# Fitting a helical minibinder to Regulator of G protein signaling 21

A protein surface rich in charged side chains poses a chemical problem: a binder must displace water from polar groups, replace the hydrogen bonds it breaks, and find what nonpolar surface it can. The site on Regulator of G protein signaling 21 was of this kind, with acidic, basic and scattered hydrophobic residues spread over helices and loops. All structures and binding changes described here came from computation, not from laboratory measurement.

Target sequence: MPVKCCFYRSQTTEAMTWSENMDTLLANQAGLDAFRTFLKSEFSEENVEFWLACEDFKKTKNAEKIASKARMIYSEFIEADAPKEINIDFSTRDLISKNIAEPTLKCFDEAQKLIYCLMAKDSFPRFLKSEIYKKLVNSQQVPNHKKWLPFL

Starting minibinder: MSEQIRRMARRQLKNAGREVSQKADQFSEEKLAEMQRLMNEISALIEDPDGDEDEIYALLYELFDLVQ

In silico complex, binder last:
């Protein structure tokens, strides 16, 4: 597998740090809401919506619902011209399309990793510099606002 | 500019363009013409091999402000 998340050695130390802090932000509802709002302001909210849909999908216990939930994600995010089509390469999209007839809980894992890396490398650093993020930190009234900033 | 970032810019432009089309009757003809000219300029820069990422995103942010 030639593609890994943003952890390849060709990435800078800063990019690896953003990825670690993004995990913390996505686990916090206020942080997630602010990040979603930021992505919406850049017309790219499908990225976090897809990531969240995949997290929820992987919690599916009922085997009969796996196929229906997978096809809903496919039609909303993966299919060509889907209403919230995500930015993934053709080979990743093609593999999902071949597997969607008998989907597993892992069928979106590669796409989810690619989208996570895209956000960590591109959107998340911009979010941390945005007025939305500054307002989030201030509204929390938390003296230690560096819980999502590795160097401040 | 990396190909991954270029593809992302294309997606953002397409998403904003879809909203412009959906809300077209809410904009003046002058504003729609400005948005269309801006989208055309952004598209040309994205497809230019020498296109400058900072310029592309500056123009994208101008478009985003107009649409909202």
């Amino acid at each position: 597998m030639p593609v890994k998340c943003c952890f390849y050695r060709s990435q800078t130390t800063e990019a690896m740090t953003w990825s670690e802090n993004m995990d913390t932000l996505l686990a916090n509802q206020a942080g997630l809401d602010a990040f979603r709002t930021f992505l919406k302001s850049e017309f790219s909210e499908e990225n976090v919506e897809f990531w969240l849909a995949c997290e929820d999908f992987k919690k599916t216990k009922n085997a009969e619902k796996i196929a229906s939930k997978a096809r809903m994600i496919y039609s909303e995010f993966i299919e060509a011209d889907a209403p919230k089509e995500i930015n993934i390469d053709f080979s990743t999209r093609d593999l999902i399309s071949k597997n969607i007839a008998e989907p597993t809980l892992k069928c979106f894992d590669e796409a989810q990793k690619l989208i996570y890396c895209l956000m960590a490398k591109d959107s998340f650093p911009r979010f941390l510099k945005s007025e939305i993020y500054k307002k989030l930190v201030n509204s929390q009234q938390v003296p230690n606002h560096k819980k999502w900033l590795p160097f401040l | 500019m990396s190909e991954q970032i270029r593809r992302m810019a294309r997606r953002q432009l397409k998403n904003a363009g879809r909203e412009v089309s959906q809300k077209a009757d809410q904009f003046s003809e002058e504003k729609l013409a400005e948005m269309q000219r801006l989208m055309n300029e952004i598209s040309a820069l994205i497809e230019d091999p020498d296109g400058d990422e900072d310029e592309i995103y500056a123009l994208l942010y101008e478009l985003f402000d107009l649409v909202q």

The 68-residue binder met the target through helices 1 and 3. Each design was made from the incumbent, the best design so far, and compared with it. All replacements were in the binder, and target residues are identified as such.

## I5F+K14T+N15H+F64K

The binder was modified through I5F+K14T+N15H+F64K, and its predicted affinity fell steeply. No reliable complex emerged. In helix 1, I5 had rested on target D122, K14 had paired with target D81, and N15 had hydrogen-bonded to target E46 and the F43 backbone. In helix 3, F64 had covered target E42 and F43. With all four changed, none could be singled out.

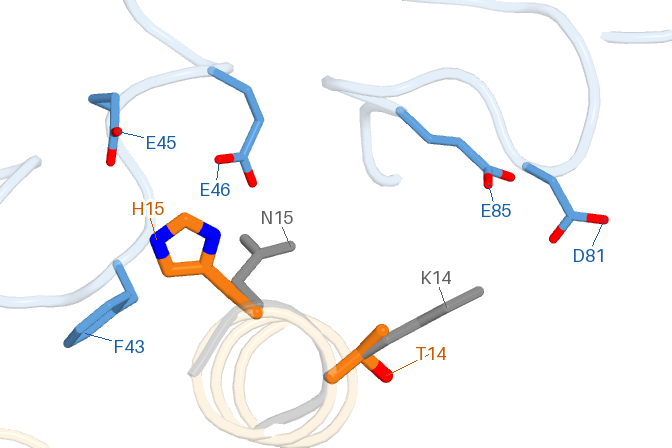
N15H and K14T overlaid on the earlier pose near target F43, E46 and D81, with old side chains gray, new ones orange and target residues blue. Here and below, any dashes link polar atoms that lie close in one sampled model; the text goes by what most predictions agree on, which may be fewer bonds.

## R7N

Computed against the incumbent, R7N was strongly positive for binding. R7, in helix 1, had hydrogen-bonded to target N87, whereas N7 only grazed it, and binder M8 lost contact with target S44. These contacts did not explain the gain, although a short, neutral amide may have been easier to accommodate than arginine. R7N was carried forward.

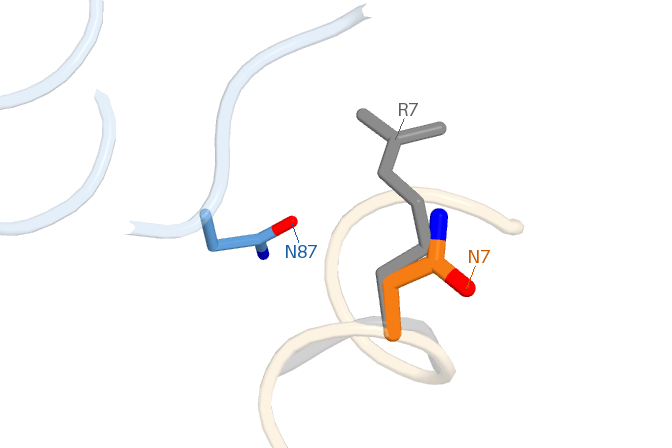
R7N beside target N87.

## R11H

Against the target, the R11H form was predicted to perform worse than the incumbent. R11, in helix 1, had formed a salt bridge with target E85, despite lying near the like charge of target R93. Histidine kept a hydrogen bond to the E85 backbone, added one to target E46 and lay against target N87, while binder K14 took over the salt bridge. However, binder Q4 and I5 lost their packing on target L118 and D122, which may have outweighed the gains.

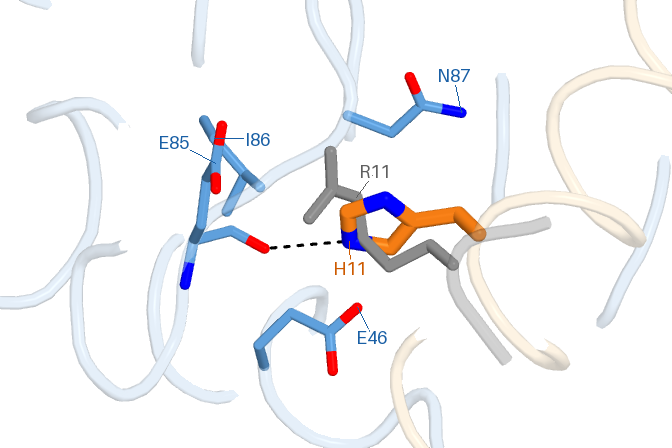
R11H among target E46, E85, I86 and N87.

## R11H+N15Y+Y57E+Y61N

With R11H+N15Y+Y57E+Y61N, the binder was expected to hold the target far more loosely, and it had no dependable placement. The design removed the N15 amide and two helix 3 rings, Y57 on target R126 and Y61 on target E42. Both helices plausibly lost support.

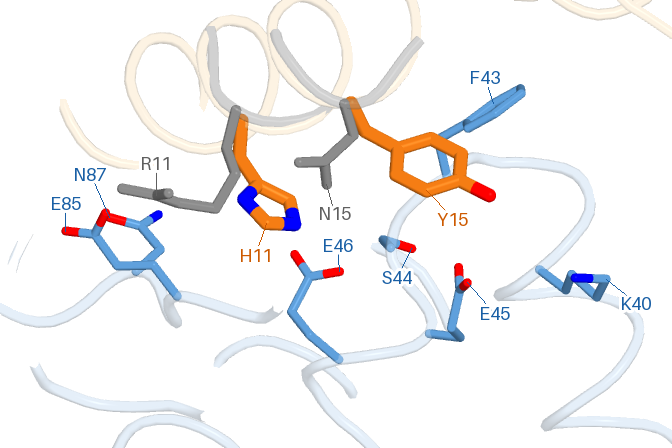
R11H and N15Y overlaid on the earlier pose near target F43, E46 and E85.

## I5A

When I5A was introduced, the predicted verdict was severe impairment, without a credible bound structure. I5 had lain against target K121 and D122. Even charged residues offer methylene groups for packing, and alanine was probably too short to reach them.

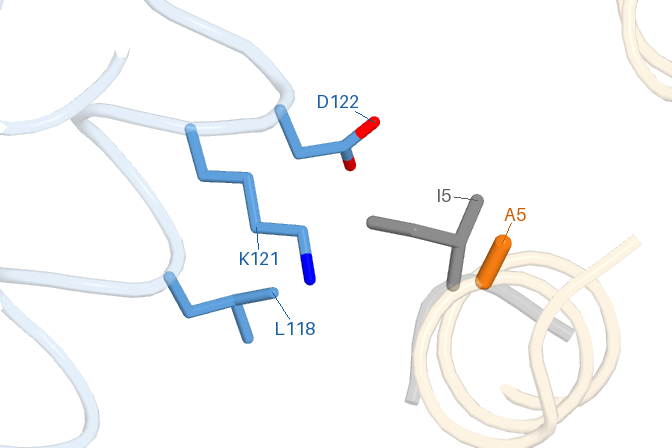
I5A overlaid on the earlier pose near target L118, K121 and D122.

## R11Q+K14Y+A16V+Y61H

Predicted binding after R11Q+K14Y+A16V+Y61H was essentially unchanged, and the incumbent stayed. Q11 only brushed target E46 and E85, and Y14 had no stable partner, so both salt bridges disappeared. V16 still touched target F43, H61 preserved the hydrogen bond and packing at target E42, and binder Y57 gained a hydrogen bond to target D122. The salt bridges thus appeared dispensable, at least in this combination.

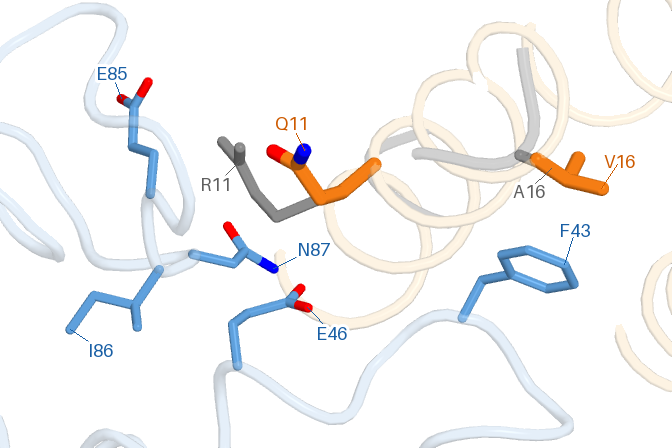
R11Q and A16V near target F43, E46 and E85.

## E19L

Modification through E19L lowered the predicted affinity sharply. Leucine, like the glutamate before it in helix 1, lay against target F43, but the binder shifted. Binder Q4 and I5 lost their contacts with target L118, K121 and D122, while Q4, R11 and Q12 found new polar partners. Why a nonpolar residue beside a phenyl ring should cause this was unclear.

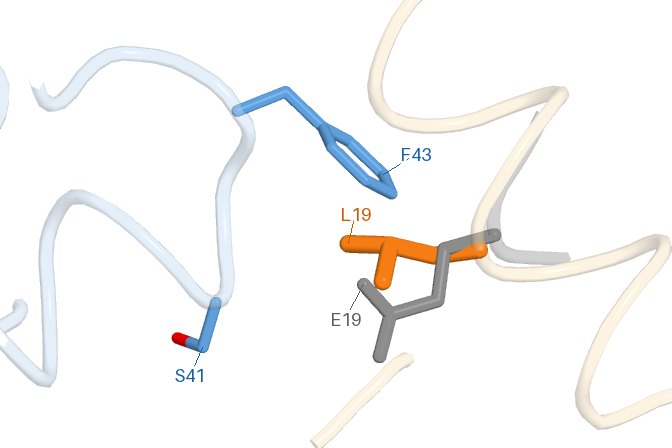
E19L near target S41 and F43, with the old binder overlaid on the new pose.

## I5V+K14N+N15M+F64D

The computed comparison of I5V+K14N+N15M+F64D with the incumbent was strongly negative, and the complex could not be modelled convincingly. Methionine could not reproduce the hydrogen bonding of N15, and D64 put a carboxylate where a ring had met target E42 and F43. Either could have mattered, as could the shorter side chains at 5 and 14.

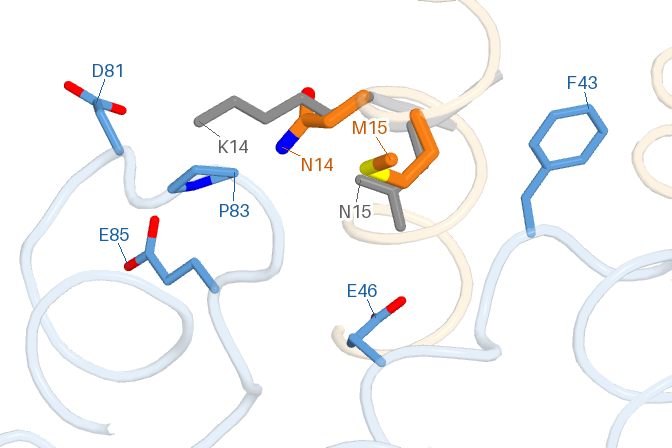
N15M and K14N overlaid on the earlier pose near target F43, E46 and D81.

## R11I+Q12S+Y61H+Q68F

The R11I+Q12S+Y61H+Q68F form performed far worse than the incumbent in the prediction. The binder moved, and I11 merely leaned on target N87. S12 and H61 lost their hold on target E42, and F68, at the C terminus, lost the glutamine's hydrogen bond to the target S41 backbone. Binder N15 also released the target F43 backbone, suggesting a broadly disrupted polar network.

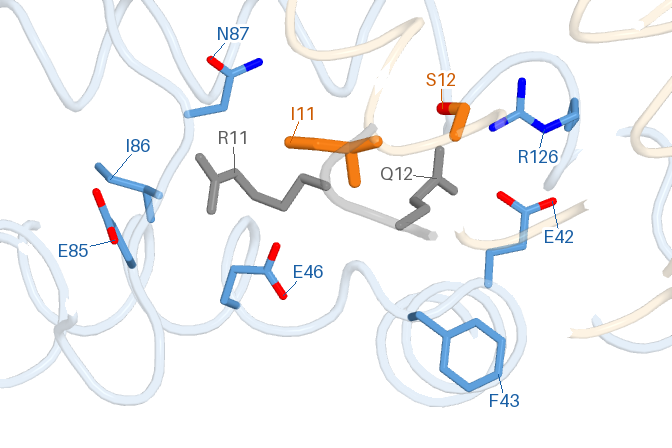
R11I and Q12S near target E42, E85 and N87.

## R11P+K14R+Y61H+Q68E

For R11P+K14R+Y61H+Q68E, modelled binding was much looser, with no trustworthy arrangement of the two proteins. Proline lacks a backbone NH and could have distorted helix 1, besides removing the contacts of R11 with target E85. E68 also added charge near target F43. The individual contributions remained unknown.

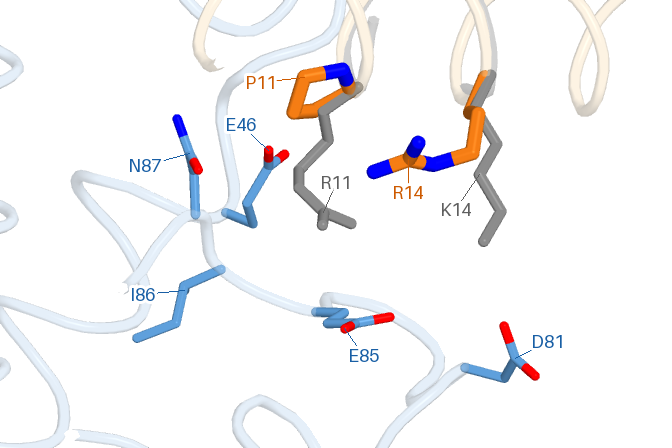
R11P and K14R overlaid on the earlier pose near target D81 and E85.

## Q4F

On introducing Q4F, the computed verdict was a large impairment. Q4, near the start of helix 1, had packed against target L118 and hydrogen-bonded to target K121. Phenylalanine could not make that bond and scarcely reached L118. In this setting, a polar contact was apparently surrendered without compensating packing.

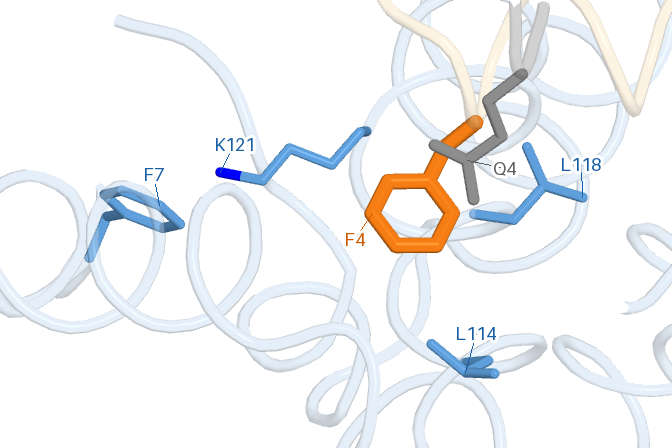
Q4F near target L114, L118 and K121.

## Y57I

Binding after Y57I was predicted to be greatly reduced. The tyrosine in helix 3 had lain against target R126, which isoleucine hardly touched. An aromatic face suits arginine's flat, cationic guanidinium group, and a shorter branched side chain was probably a poor substitute. Renewed contact between binder M8 and target S44 did not compensate.

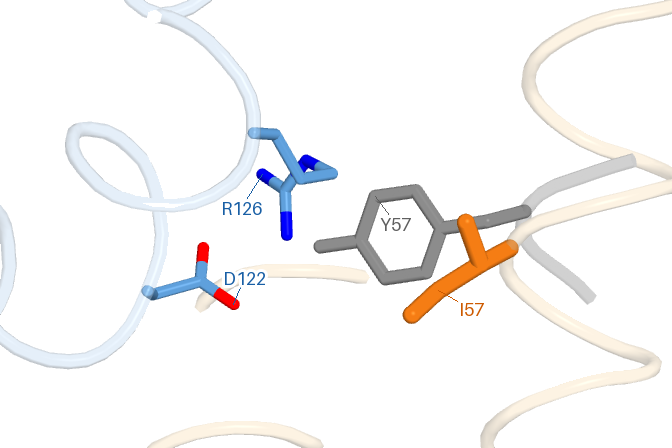
Y57I near target D122 and R126.

## Q4F+M8A+R11H+S21A

Through Q4F+M8A+R11H+S21A, the binder's predicted affinity rose. F4 now packed against both target L118 and K121, while A8 only skimmed the L118 surface that methionine had covered. H11 hydrogen-bonded to target E46 and the E85 backbone, binder N7 bonded to target N87, and binder K14 paired with target E85. Position 21 had no steady target contact before or after.

Q4F and R11H had each been unfavorable alone. Shrinking M8 may have let helix 1 settle so that both rings fitted, but no design isolated that effect. All four replacements were carried forward.

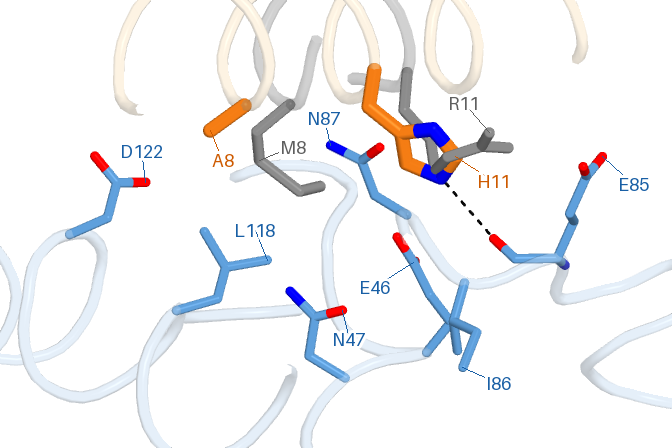
R11H and M8A near target E46, E85, N87 and L118.

## A16F

Computed against the new incumbent, A16F was flat for binding and was not retained. Alanine and phenylalanine both contacted target F43 from helix 1. The position evidently had room for a larger nonpolar group but gained nothing clear from it.

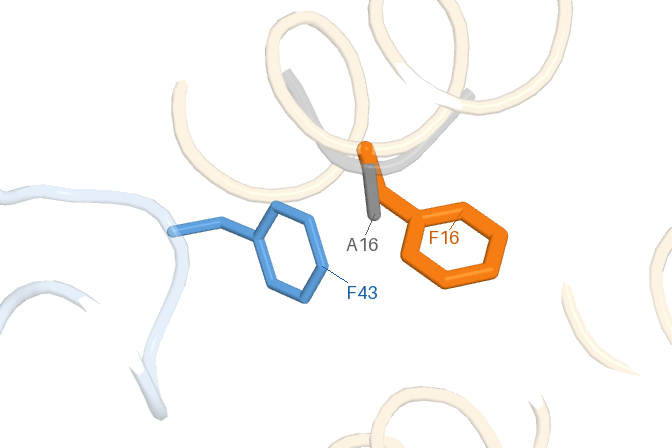
A16F beside target F43.

## F4W+Q12M+K14N+Q68F

Against the target, the F4W+Q12M+K14N+Q68F form was expected to do far worse than the incumbent. No convincing complex was obtained. The design enlarged the ring at target L118 and K121, removed the salt bridge to target E85, and replaced glutamines that had bonded to the target S41 and E42 backbone. Crowding and lost polar contacts were both possible causes.

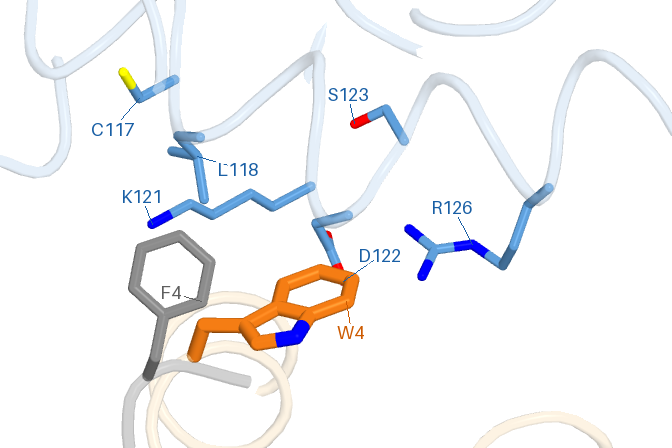
F4W overlaid on the earlier pose near target L118, K121 and D122.

## Q12N

With Q12N, the binder was predicted to hold the target more tightly. The amide, now one methylene shorter, kept its hydrogen bond from helix 1 to the target E42 backbone. Binder H11 gained packing on target I86, E53 a salt bridge with target R126, and Y57 contact with target E42. In exchange, binder E19 left target F43, F64 left target E42, and the N7 backbone lost its bond to target N87. The shorter link may have seated the helices more favorably, and Q12N was carried forward.

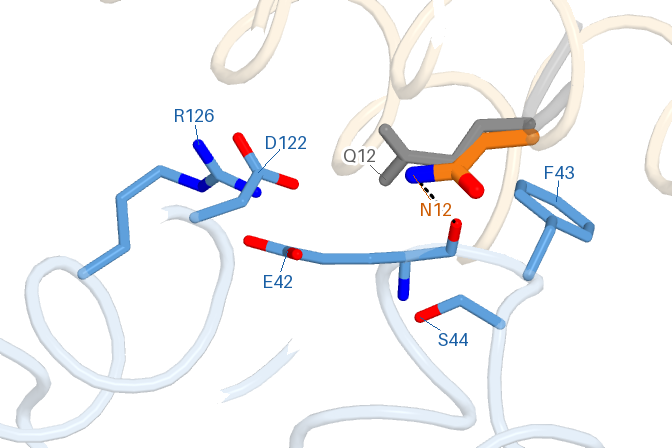
Q12N near target E42, F43 and S44.

## H11F+E53D+Y61F+L63M

Once H11F+E53D+Y61F+L63M was introduced, the prediction was severe impairment, with no well-defined binding position. The phenylalanines lacked the polar groups with which H11 and Y61 had bonded to target E46 and E42. D53 shortened the acid that had reached target R126, and M63 altered a contact with target F43. Lost hydrogen bonds were a plausible but untested cause.

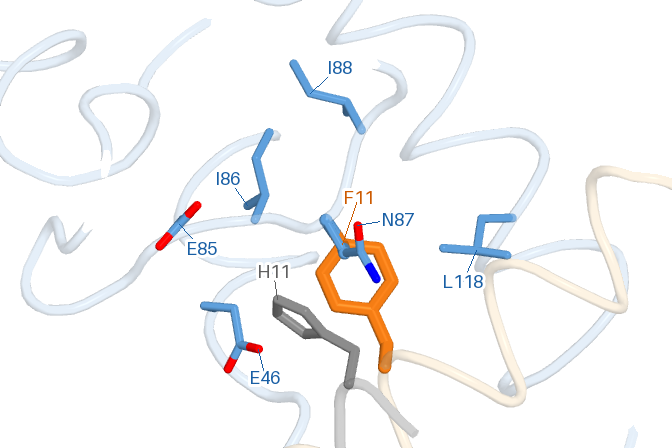
H11F among target E46, E85, I86 and N87.

## A16D

Modelled binding after A16D was drastically reduced, and the binder could not be placed reliably. Valine and phenylalanine had been tolerated here, so size was an unlikely explanation. More probably, burying a carboxylate against target F43 cost too much lost hydration.

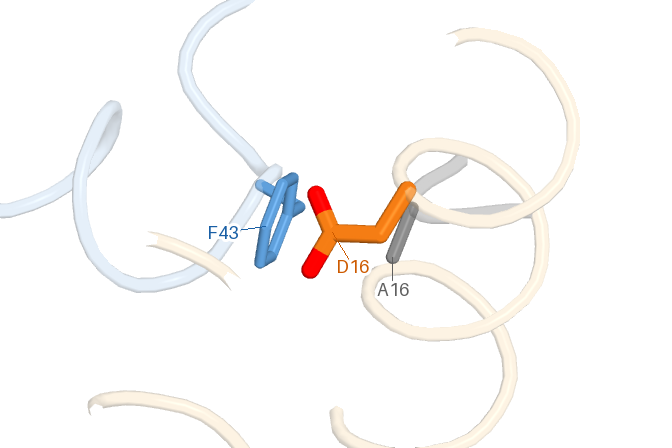
A16D overlaid on the earlier pose beside target F43.

## H11W

The binder was modified through H11W, and its predicted affinity dropped steeply. Tryptophan kept the hydrogen bond to the target E85 backbone and packed along target E85, I86 and N87, but lost the bond to target E46. The binder shifted, pulling A16 and L60 off target F43 and Y57 off target E42. The indole was probably too bulky for the existing fit.

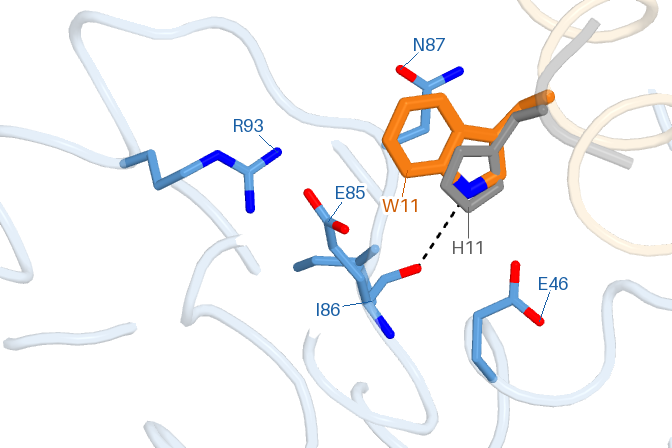
H11W among target E46, E85, I86 and N87.

## The resulting design and what the target favored

The best design combined Q4F+R7N+M8A+R11H+Q12N+S21A. It had a confidently modelled interface and was predicted to bind far better than the starting binder.

Final sequence: MSEFIRNAARHNLKNAGREVAQKADQFSEEKLAEMQRLMNEISALIEDPDGDEDEIYALLYELFDLVQ

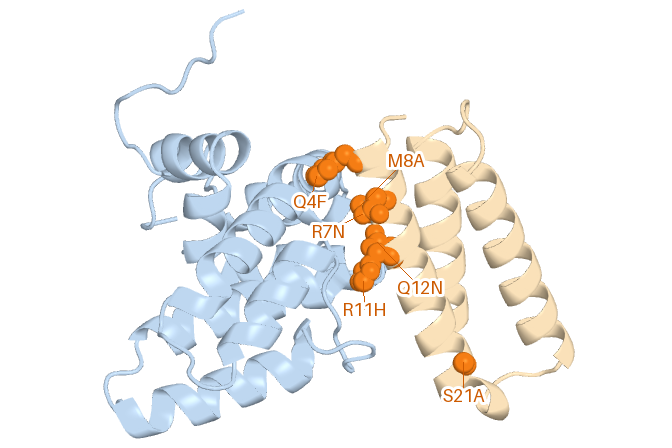
The final complex, with the target pale blue, the binder pale orange and side chains that differ from the start shown as orange spheres.

The predictions favored nonpolar cover for target F43, supplied by binder A16, L60, L63 and F64. They also favored tyrosines in helix 3, with Y57 against target R126 and Y61 bonded to target E42. Binder E53 added a salt bridge to R126.

Along helix 1, they favored compact polar side chains: N7 at target N87, N12 at the target E42 backbone, N15 at target E46 and the F43 backbone, and H11 between target E46 and E85. N15 was never replaced alone, so its importance was less certain. H11, and F4 against target L118 and K121, were favored only as part of a set that included A8 and A21.

The predictions argued against aspartate at 16, tryptophan at 11, leucine at 19 and isoleucine at 57. Alanine at 5 was also disfavored when tested, although I5 was not among the final contacts. Overall, the modelled site preferred well-placed hydrogen bonds and side chains sized to suit their neighbors over added bulk or hydrophobicity alone.